User: What chemical problem does this site on an HTH hxlR-type domain-containing protein from Staphylococcaceae pose for a nanobody?

Target: MRKTYQQMAEEECGIANALYLIGGKWKMIILYYLLIKDRKFNELERLLEYATPTTLNNNLNELIEDELIYKIVLSEKPVRSVYKIAPKGKMLETVLLNLREFGLTNLNKN

Starting nanobody: QVQLVESGGGLVQPGGSLRLSCAASGFTFSDYLMGWFRQDPGKEREFVAALSWDGDITAYADSVKGRFTISRDNAKNTLYLQMNNPKPEDTAVYYCARVRGNTFTPRAEYYDYWGQGTQVTVSS

The predicted pose of the binder on its target:
Amino acid sequence: MRKTYQQMAEEECGIANALYLIGGKWKMIILYYLLIKDRKFNELERLLEYATPTTLNNNLNELIEDELIYKIVLSEKPVRSVYKIAPKGKMLETVLLNLREFGLTNLNKN
Amino acid sequence: QVQLVESGGGLVQPGGSLRLSCAASGFTFSDYLMGWFRQDPGKEREFVAALSWDGDITAYADSVKGRFTISRDNAKNTLYLQMNNPKPEDTAVYYCARVRGNTFTPRAEYYDYWGQGTQVTVSS
């Protein structure tokens, strides 16, 4: 069985440190959409149509806990919230744009 | 150590204007969401306004919307509250506050550091 990202991060592997924060199916995709603009939960749901609401919420909470995004409550009656990239998350902009370009170039889909 | 120091309070006539400032030190100001609260003696602190680290998102209490403007200057580590057309009910001690962690609401328990306050009195 391979070492977990956390075990590799404790051994000071920089790629593992990054994957501890942004690894998994959804986190980098969420971060990419938030680099473009602030978004409500239901907008992220539509953009990530194959993620369940529970999965999306869990990923958002982890990104908040890791200080990569903010949740901003605009009102409580009715509840209105947006998610916004944090300064630490913004540091990933070049990485995420290059990852996107790699995917577009190397998958060869129209 | 985190410090927030409010200034600019004082006496103002209804329909006038006043600008409050909050000087921040001891932390990276540009990383944090910030807000303003106010308090009458014997009452809990009431949310006034807050804004995001880059200033792009603001929130206001309904009672001040359209009259007060929150802003920040990250180069000067300073938060502002422009109070236009103040009313006697705006009389209070105004506090600058820093949001705890990465979730912001208009509730005071979500703020971890507070200034000493500055008195604003709107004459009746």
């Amino acid at each position: 069985m391979r070492k977990t990202y956390q075990q590799m991060a404790e051994e000071e592997c920089g790629i593992a440190n990054a994957l501890y924060l942004i690894g998994g199916k959804w986190k980098m995709i969420i971060l990419y959409y938030l680099l473009i603009k602030d978004r409500k939960f239901n907008e992220l749901e539509r953009l990530l149509e194959y993620a369940t609401p529970t999965t999306l919420n869990n990923n958002l909470n982890e990104l908040i806990e890791d200080e990569l995004i903010y949740k901003i409550v605009l009102s409580e009656k009715p509840v209105r919230s947006v998610y916004k990239i944090a300064p630490k998350g913004k540091m990933l902009e070049t990485v995420l744009l290059n990852l996107r370009e790699f995917g577009l170039t190397n998958l060869n889909k129209n | 150590q985190v410090q927030l120091v409010e200034s600019g309070g004082g006496l103002v006539q209804p329909g006038g204007s006043l600008r409050l400032s909050c000087a921040a030190s001891g932390f990276t100001f540009s990383d944090y969401l910030m807000g303003w609260f106010r308090q009458d003696p014997g009452k809990e602190r009431e949310f006034v306004a807050a804004l995001s680290w880059d200033g792009d998102i603001t929130a206001y209490a309904d009672s001040v919307k359209g009259r007060f403007t929150i802003s920040r200057d990250n180069a000067k580590n300073t938060l502002y509250l422009q109070m236009n057309n103040p009313k006697p009910e705006d009389t209070a001690v105004y506090y600058c506050a820093r949001v705890r962690g990465n979730t912001f609401t208009p509730r005071a328990e979500y703020y971890d550091y507070w200034g000493q306050g500055t008195q604003v009195t709107v004459s009746s």

Reply: The binder must satisfy exposed strand backbone while accommodating a mix of greasy and charged side chains. Target K71 and V73 offer backbone hydrogen bonds, Y70 and I72 offer nonpolar surface, and K84 and E76 present opposite charges. Numbering runs sequentially along each chain, without an antibody scheme. All structures and binding effects here are computed predictions, not laboratory measurements.

User: With the starting nanobody as the working design, what does N102D in CDR3 do?

Reply: It is predicted to be strongly deleterious. Binder N102 lies against target E67 and Y70 and pairs its backbone with K71. The variant cannot be placed reliably, so the cause is an inference: aspartate may be repelled by E67.

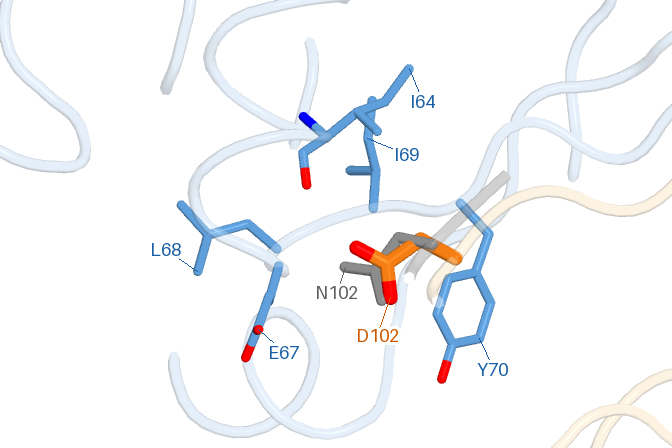
N102D, with the old side chain in gray, the new in orange, and target residues including E67 and Y70 in blue. Dashes in these pictures mark polar contacts in a single prediction; the text goes by what most predictions agree on, which may be fewer bonds.

User: What about W53L in CDR2?

Reply: Predicted affinity decreases. Binder W53 touches target Y70, K84, A86 and P87 and hydrogen-bonds to the I85 backbone. Leucine has neither the broad ring nor its NH donor, which may explain why no dependable binding mode emerges.

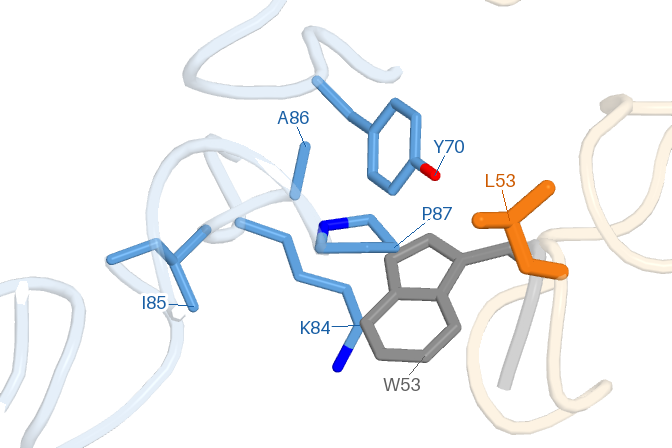
W53L beside target Y70, K84, I85, A86 and P87.

User: How does R107Y in CDR3 fare?

Reply: It is predicted to impair binding severely. Binder R107 forms a salt bridge with target E76. Tyrosine removes the charge and adds a rigid ring, and with the variant's placement uncertain, this result alone cannot separate the two effects.

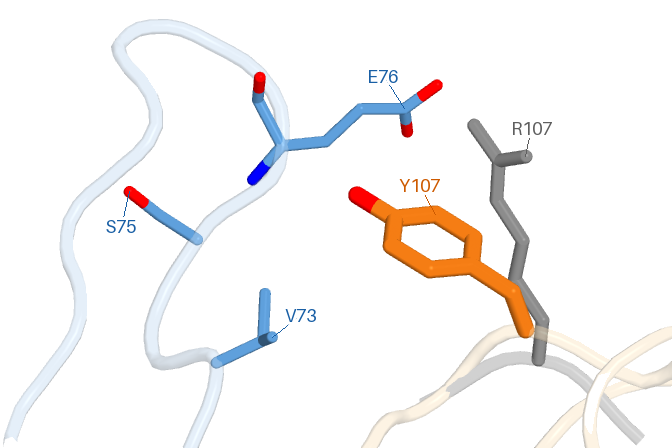
R107Y near target V73, S75 and E76.

User: And its neighbour, with P106V?

Reply: That variant is inferior by the score. Binder P106 rests against target E76, whereas valine yields no trustworthy complex. Proline restricts the backbone, so it may hold CDR3 in a suitable shape.

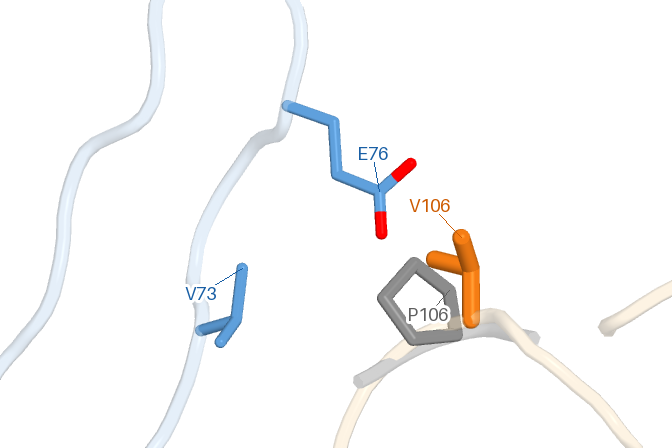
P106V with target V73 and E76.

User: What happens with D54E in CDR2?

Reply: The change is predicted to destabilize the complex. Binder D54 makes a salt bridge with target K84. Glutamate keeps the charge but adds a methylene, suggesting that reach matters, although its own contacts remain uncertain.

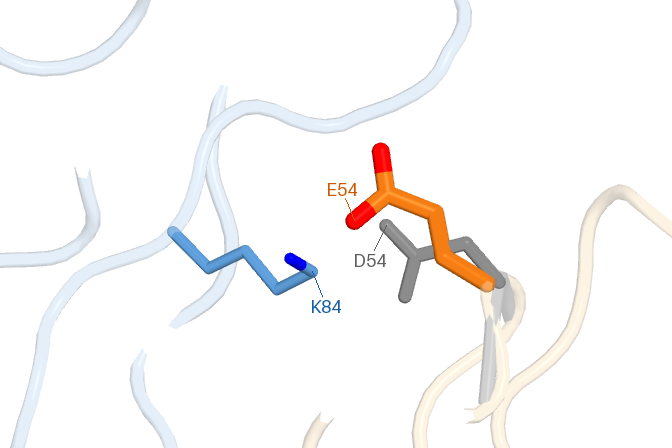
D54E, laid onto the earlier design's pose, beside target K84.

User: And D56S in the same loop?

Reply: It is predicted to be neutral. The salt bridge from binder D56 to target K84 becomes a serine hydrogen bond, apparently an adequate substitute while binder D54 remains. The working design keeps D56.

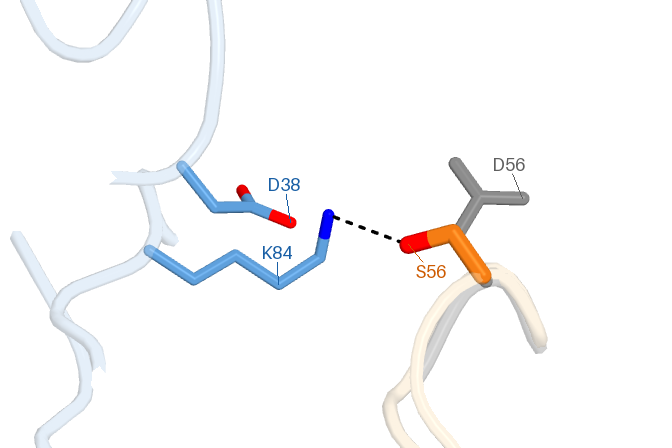
D56S near target D38 and K84.

User: What does R107T do?

Reply: Predicted affinity is about the same, so arginine stays. Threonine gives up the salt bridge and only grazes target E76. The charge pair therefore seems dispensable, and tyrosine's penalty more likely reflects its bulky ring.

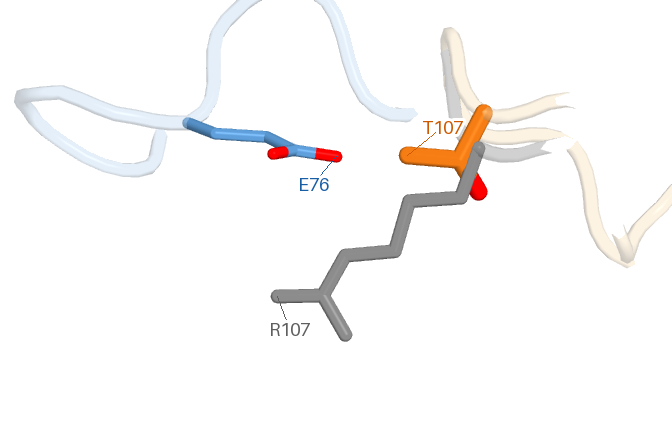
R107T beside target E76.

User: How about N102I?

Reply: This is predicted to impair binding. Asparagine's contacts with target E67, Y70 and K71 give way to an unresolved arrangement. Since isoleucine is uncharged, repulsion cannot explain both replacements; the position may favor asparagine's combination of shape and neutral polarity.

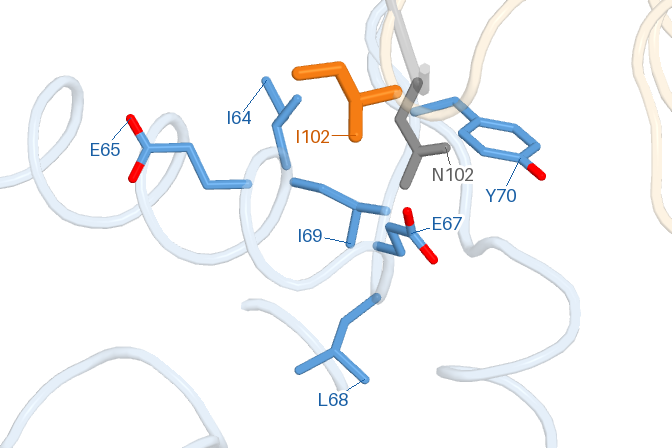
N102I among target I64, E67, I69 and Y70.

User: What follows from S52D in CDR2?

Reply: Predicted affinity decreases. Binder S52 sits against target K84, but aspartate produces no convincing complex despite its complementary charge. It may be too large here, or too close to the binder's acidic D54 and D56.

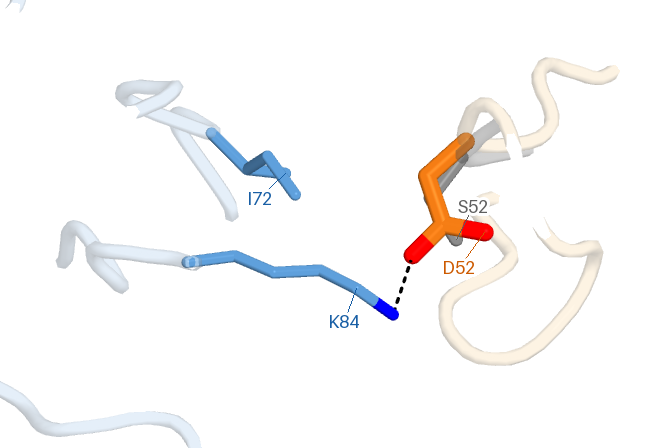
S52D with target I72 and K84.

User: What about F104A in CDR3?

Reply: It is predicted to be beneficial, and the variant becomes the working design. Alanine loses the ring's packing on target I72 but keeps the backbone hydrogen bonds to K71 and V73. Binder A59 now meets target L74, and binder P106 meets target V73, suggesting that less bulk lets the surfaces settle differently. The gain comes despite binder L33 leaving target I72, binder W53 leaving target A86, and binder K65 approaching the similarly charged target R80.

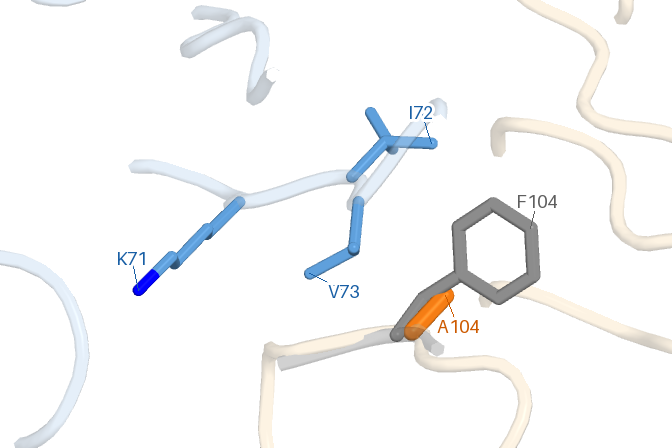
F104A alongside target K71, I72 and V73.

User: On that background, what does I57T in CDR2 do?

Reply: The variant is about level by the score and is not carried forward. Binder I57 contacts target D38, I72 and V82. Threonine keeps I72 and hydrogen-bonds to D38, perhaps offsetting the lost V82 packing.

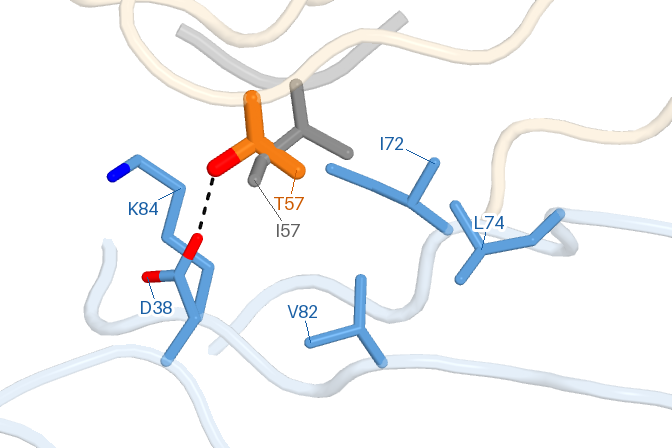
I57T near target D38, I72 and V82.

User: And L33S in CDR1?

Reply: It is predicted to be deleterious. Like leucine, serine touches target Y70, and it adds a backbone hydrogen bond to that residue. Binder D31, W53 and N102 also gain contacts with target P87, A86 and I69, respectively. These gains do not explain the decline; one possibility is the cost of partly burying a hydroxyl.

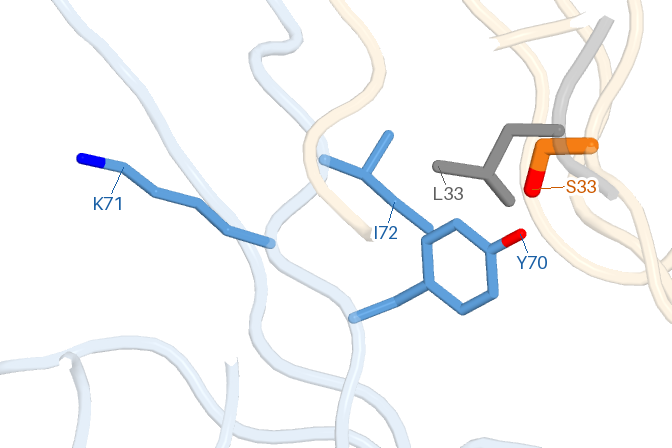
L33S beside target Y70, K71 and I72.

User: How does A104Y compare?

Reply: It is inferior by the score. Tyrosine preserves the backbone pairing and adds packing against target I72 and V73, while binder W53 loses touch with target K84. Both aromatic residues trail alanine, suggesting that a ring here compromises the wider fit.

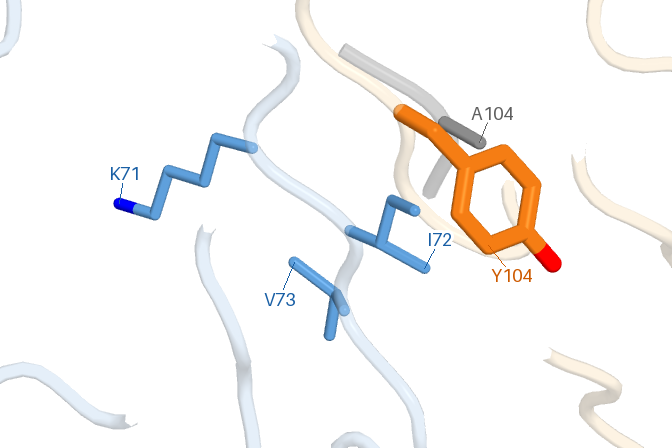
A104Y alongside target K71, I72 and V73.

User: What is the effect of P106L?

Reply: It is predicted to destabilize the complex. Proline nestles against target V73 and E76, while leucine scarcely reaches either. As with valine, a nonpolar side chain alone seems insufficient.

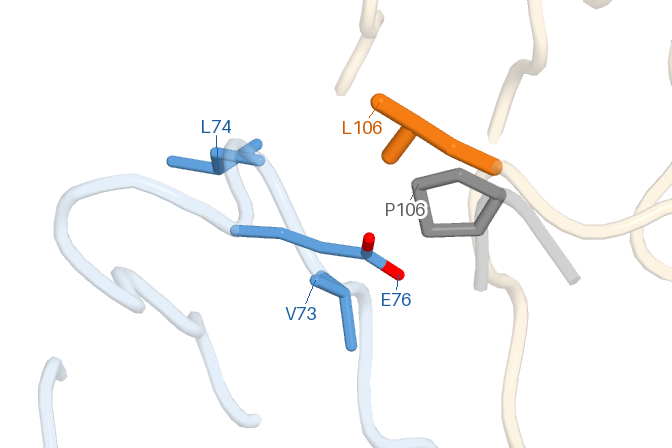
P106L near target V73, L74 and E76.

User: What about reversing a charge with D56R?

Reply: Predicted affinity decreases. In the working design, binder D56 only brushes target K84, as does arginine, so direct contacts offer little explanation. A positive charge near that lysine may be unfavorable, which would fit the tolerance for neutral serine.

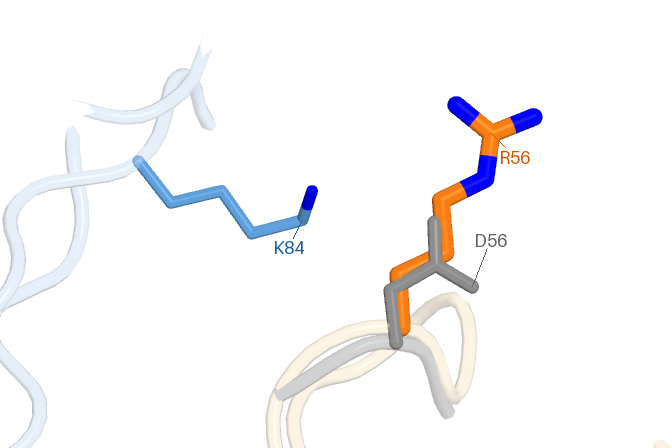
D56R beside target K84.

User: And P106R?

Reply: The change is predicted to impair binding. Arginine keeps contact with target E76 and hydrogen-bonds to the L74 backbone, but loses proline's packing on V73. With valine, leucine and arginine all falling short, proline's ring geometry probably matters.

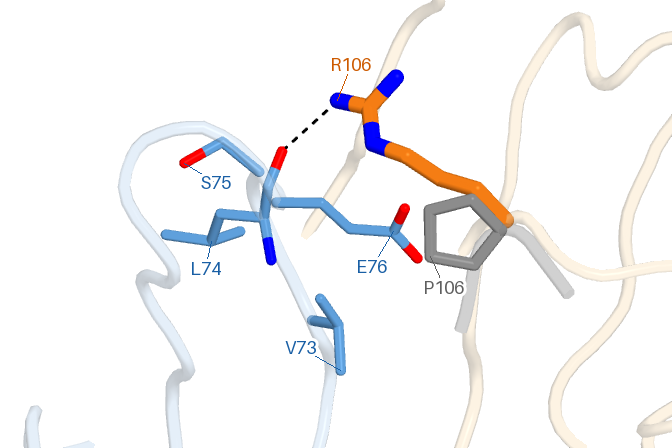
P106R with target V73, L74, S75 and E76.

User: What does L33A do?

Reply: It is predicted to improve binding greatly and joins the working design. Alanine retains leucine's contact with target Y70 and adds a backbone hydrogen bond to it. Binder D31 gains target P87, and binder W53 regains target A86. Serine makes these contacts too, so they cannot be the whole explanation. Alanine plausibly allows the same close approach without stripping water from a hydroxyl.

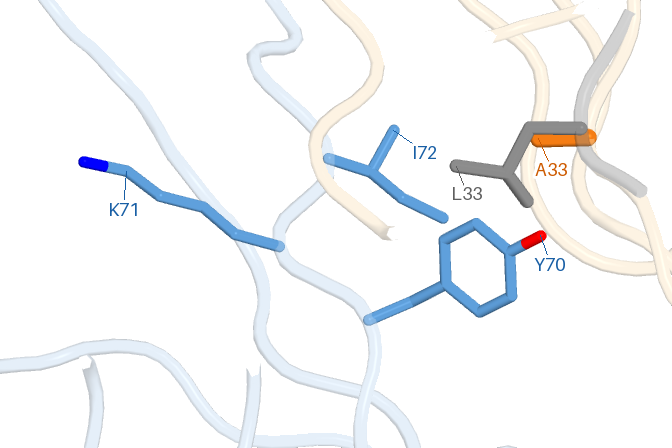
L33A beside target Y70, K71 and I72.

User: Which design is best overall, and what does this target want from a binder?

Reply: The best carries L33A/F104A. It is far superior to the start by the score, with a confidently modelled interface.

Its sequence: QVQLVESGGGLVQPGGSLRLSCAASGFTFSDYAMGWFRQDPGKEREFVAALSWDGDITAYADSVKGRFTISRDNAKNTLYLQMNNPKPEDTAVYYCARVRGNTATPRAEYYDYWGQGTQVTVSS

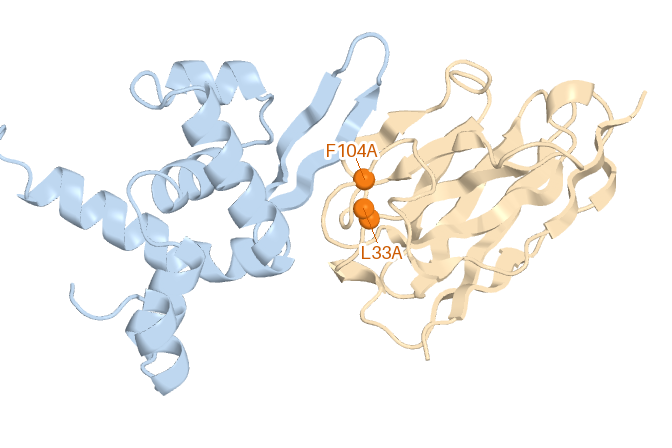
The final complex, with the target pale blue, the binder pale orange and the L33A/F104A side chains as orange spheres.

The predictions favor close backbone contact with the target strand. Binder positions 102 and 104 pair with target K71, 104 also with V73, and positions 31 and 33 hydrogen-bond to target Y70. Small, nonpolar alanine is the preferred residue among those tried at 33 and 104.

Around that core, they favor the broad ring of binder W53 by target Y70 and P87, a small S52 and a short acidic D54 at target K84, a neutral amide at 102 beside target E67, and proline at 106 against target V73 and E76. Binder positions 56, 57 and 107 are more forgiving, accepting serine, threonine and threonine, respectively.

They disfavor aromatic rings at binder 104, tyrosine at 107, serine or leucine at 33, aspartate at 52 or 102, and arginine at 56. Extra contacts alone do not reliably raise predicted affinity here; side chains that leave room for the backbones to meet appear to matter more.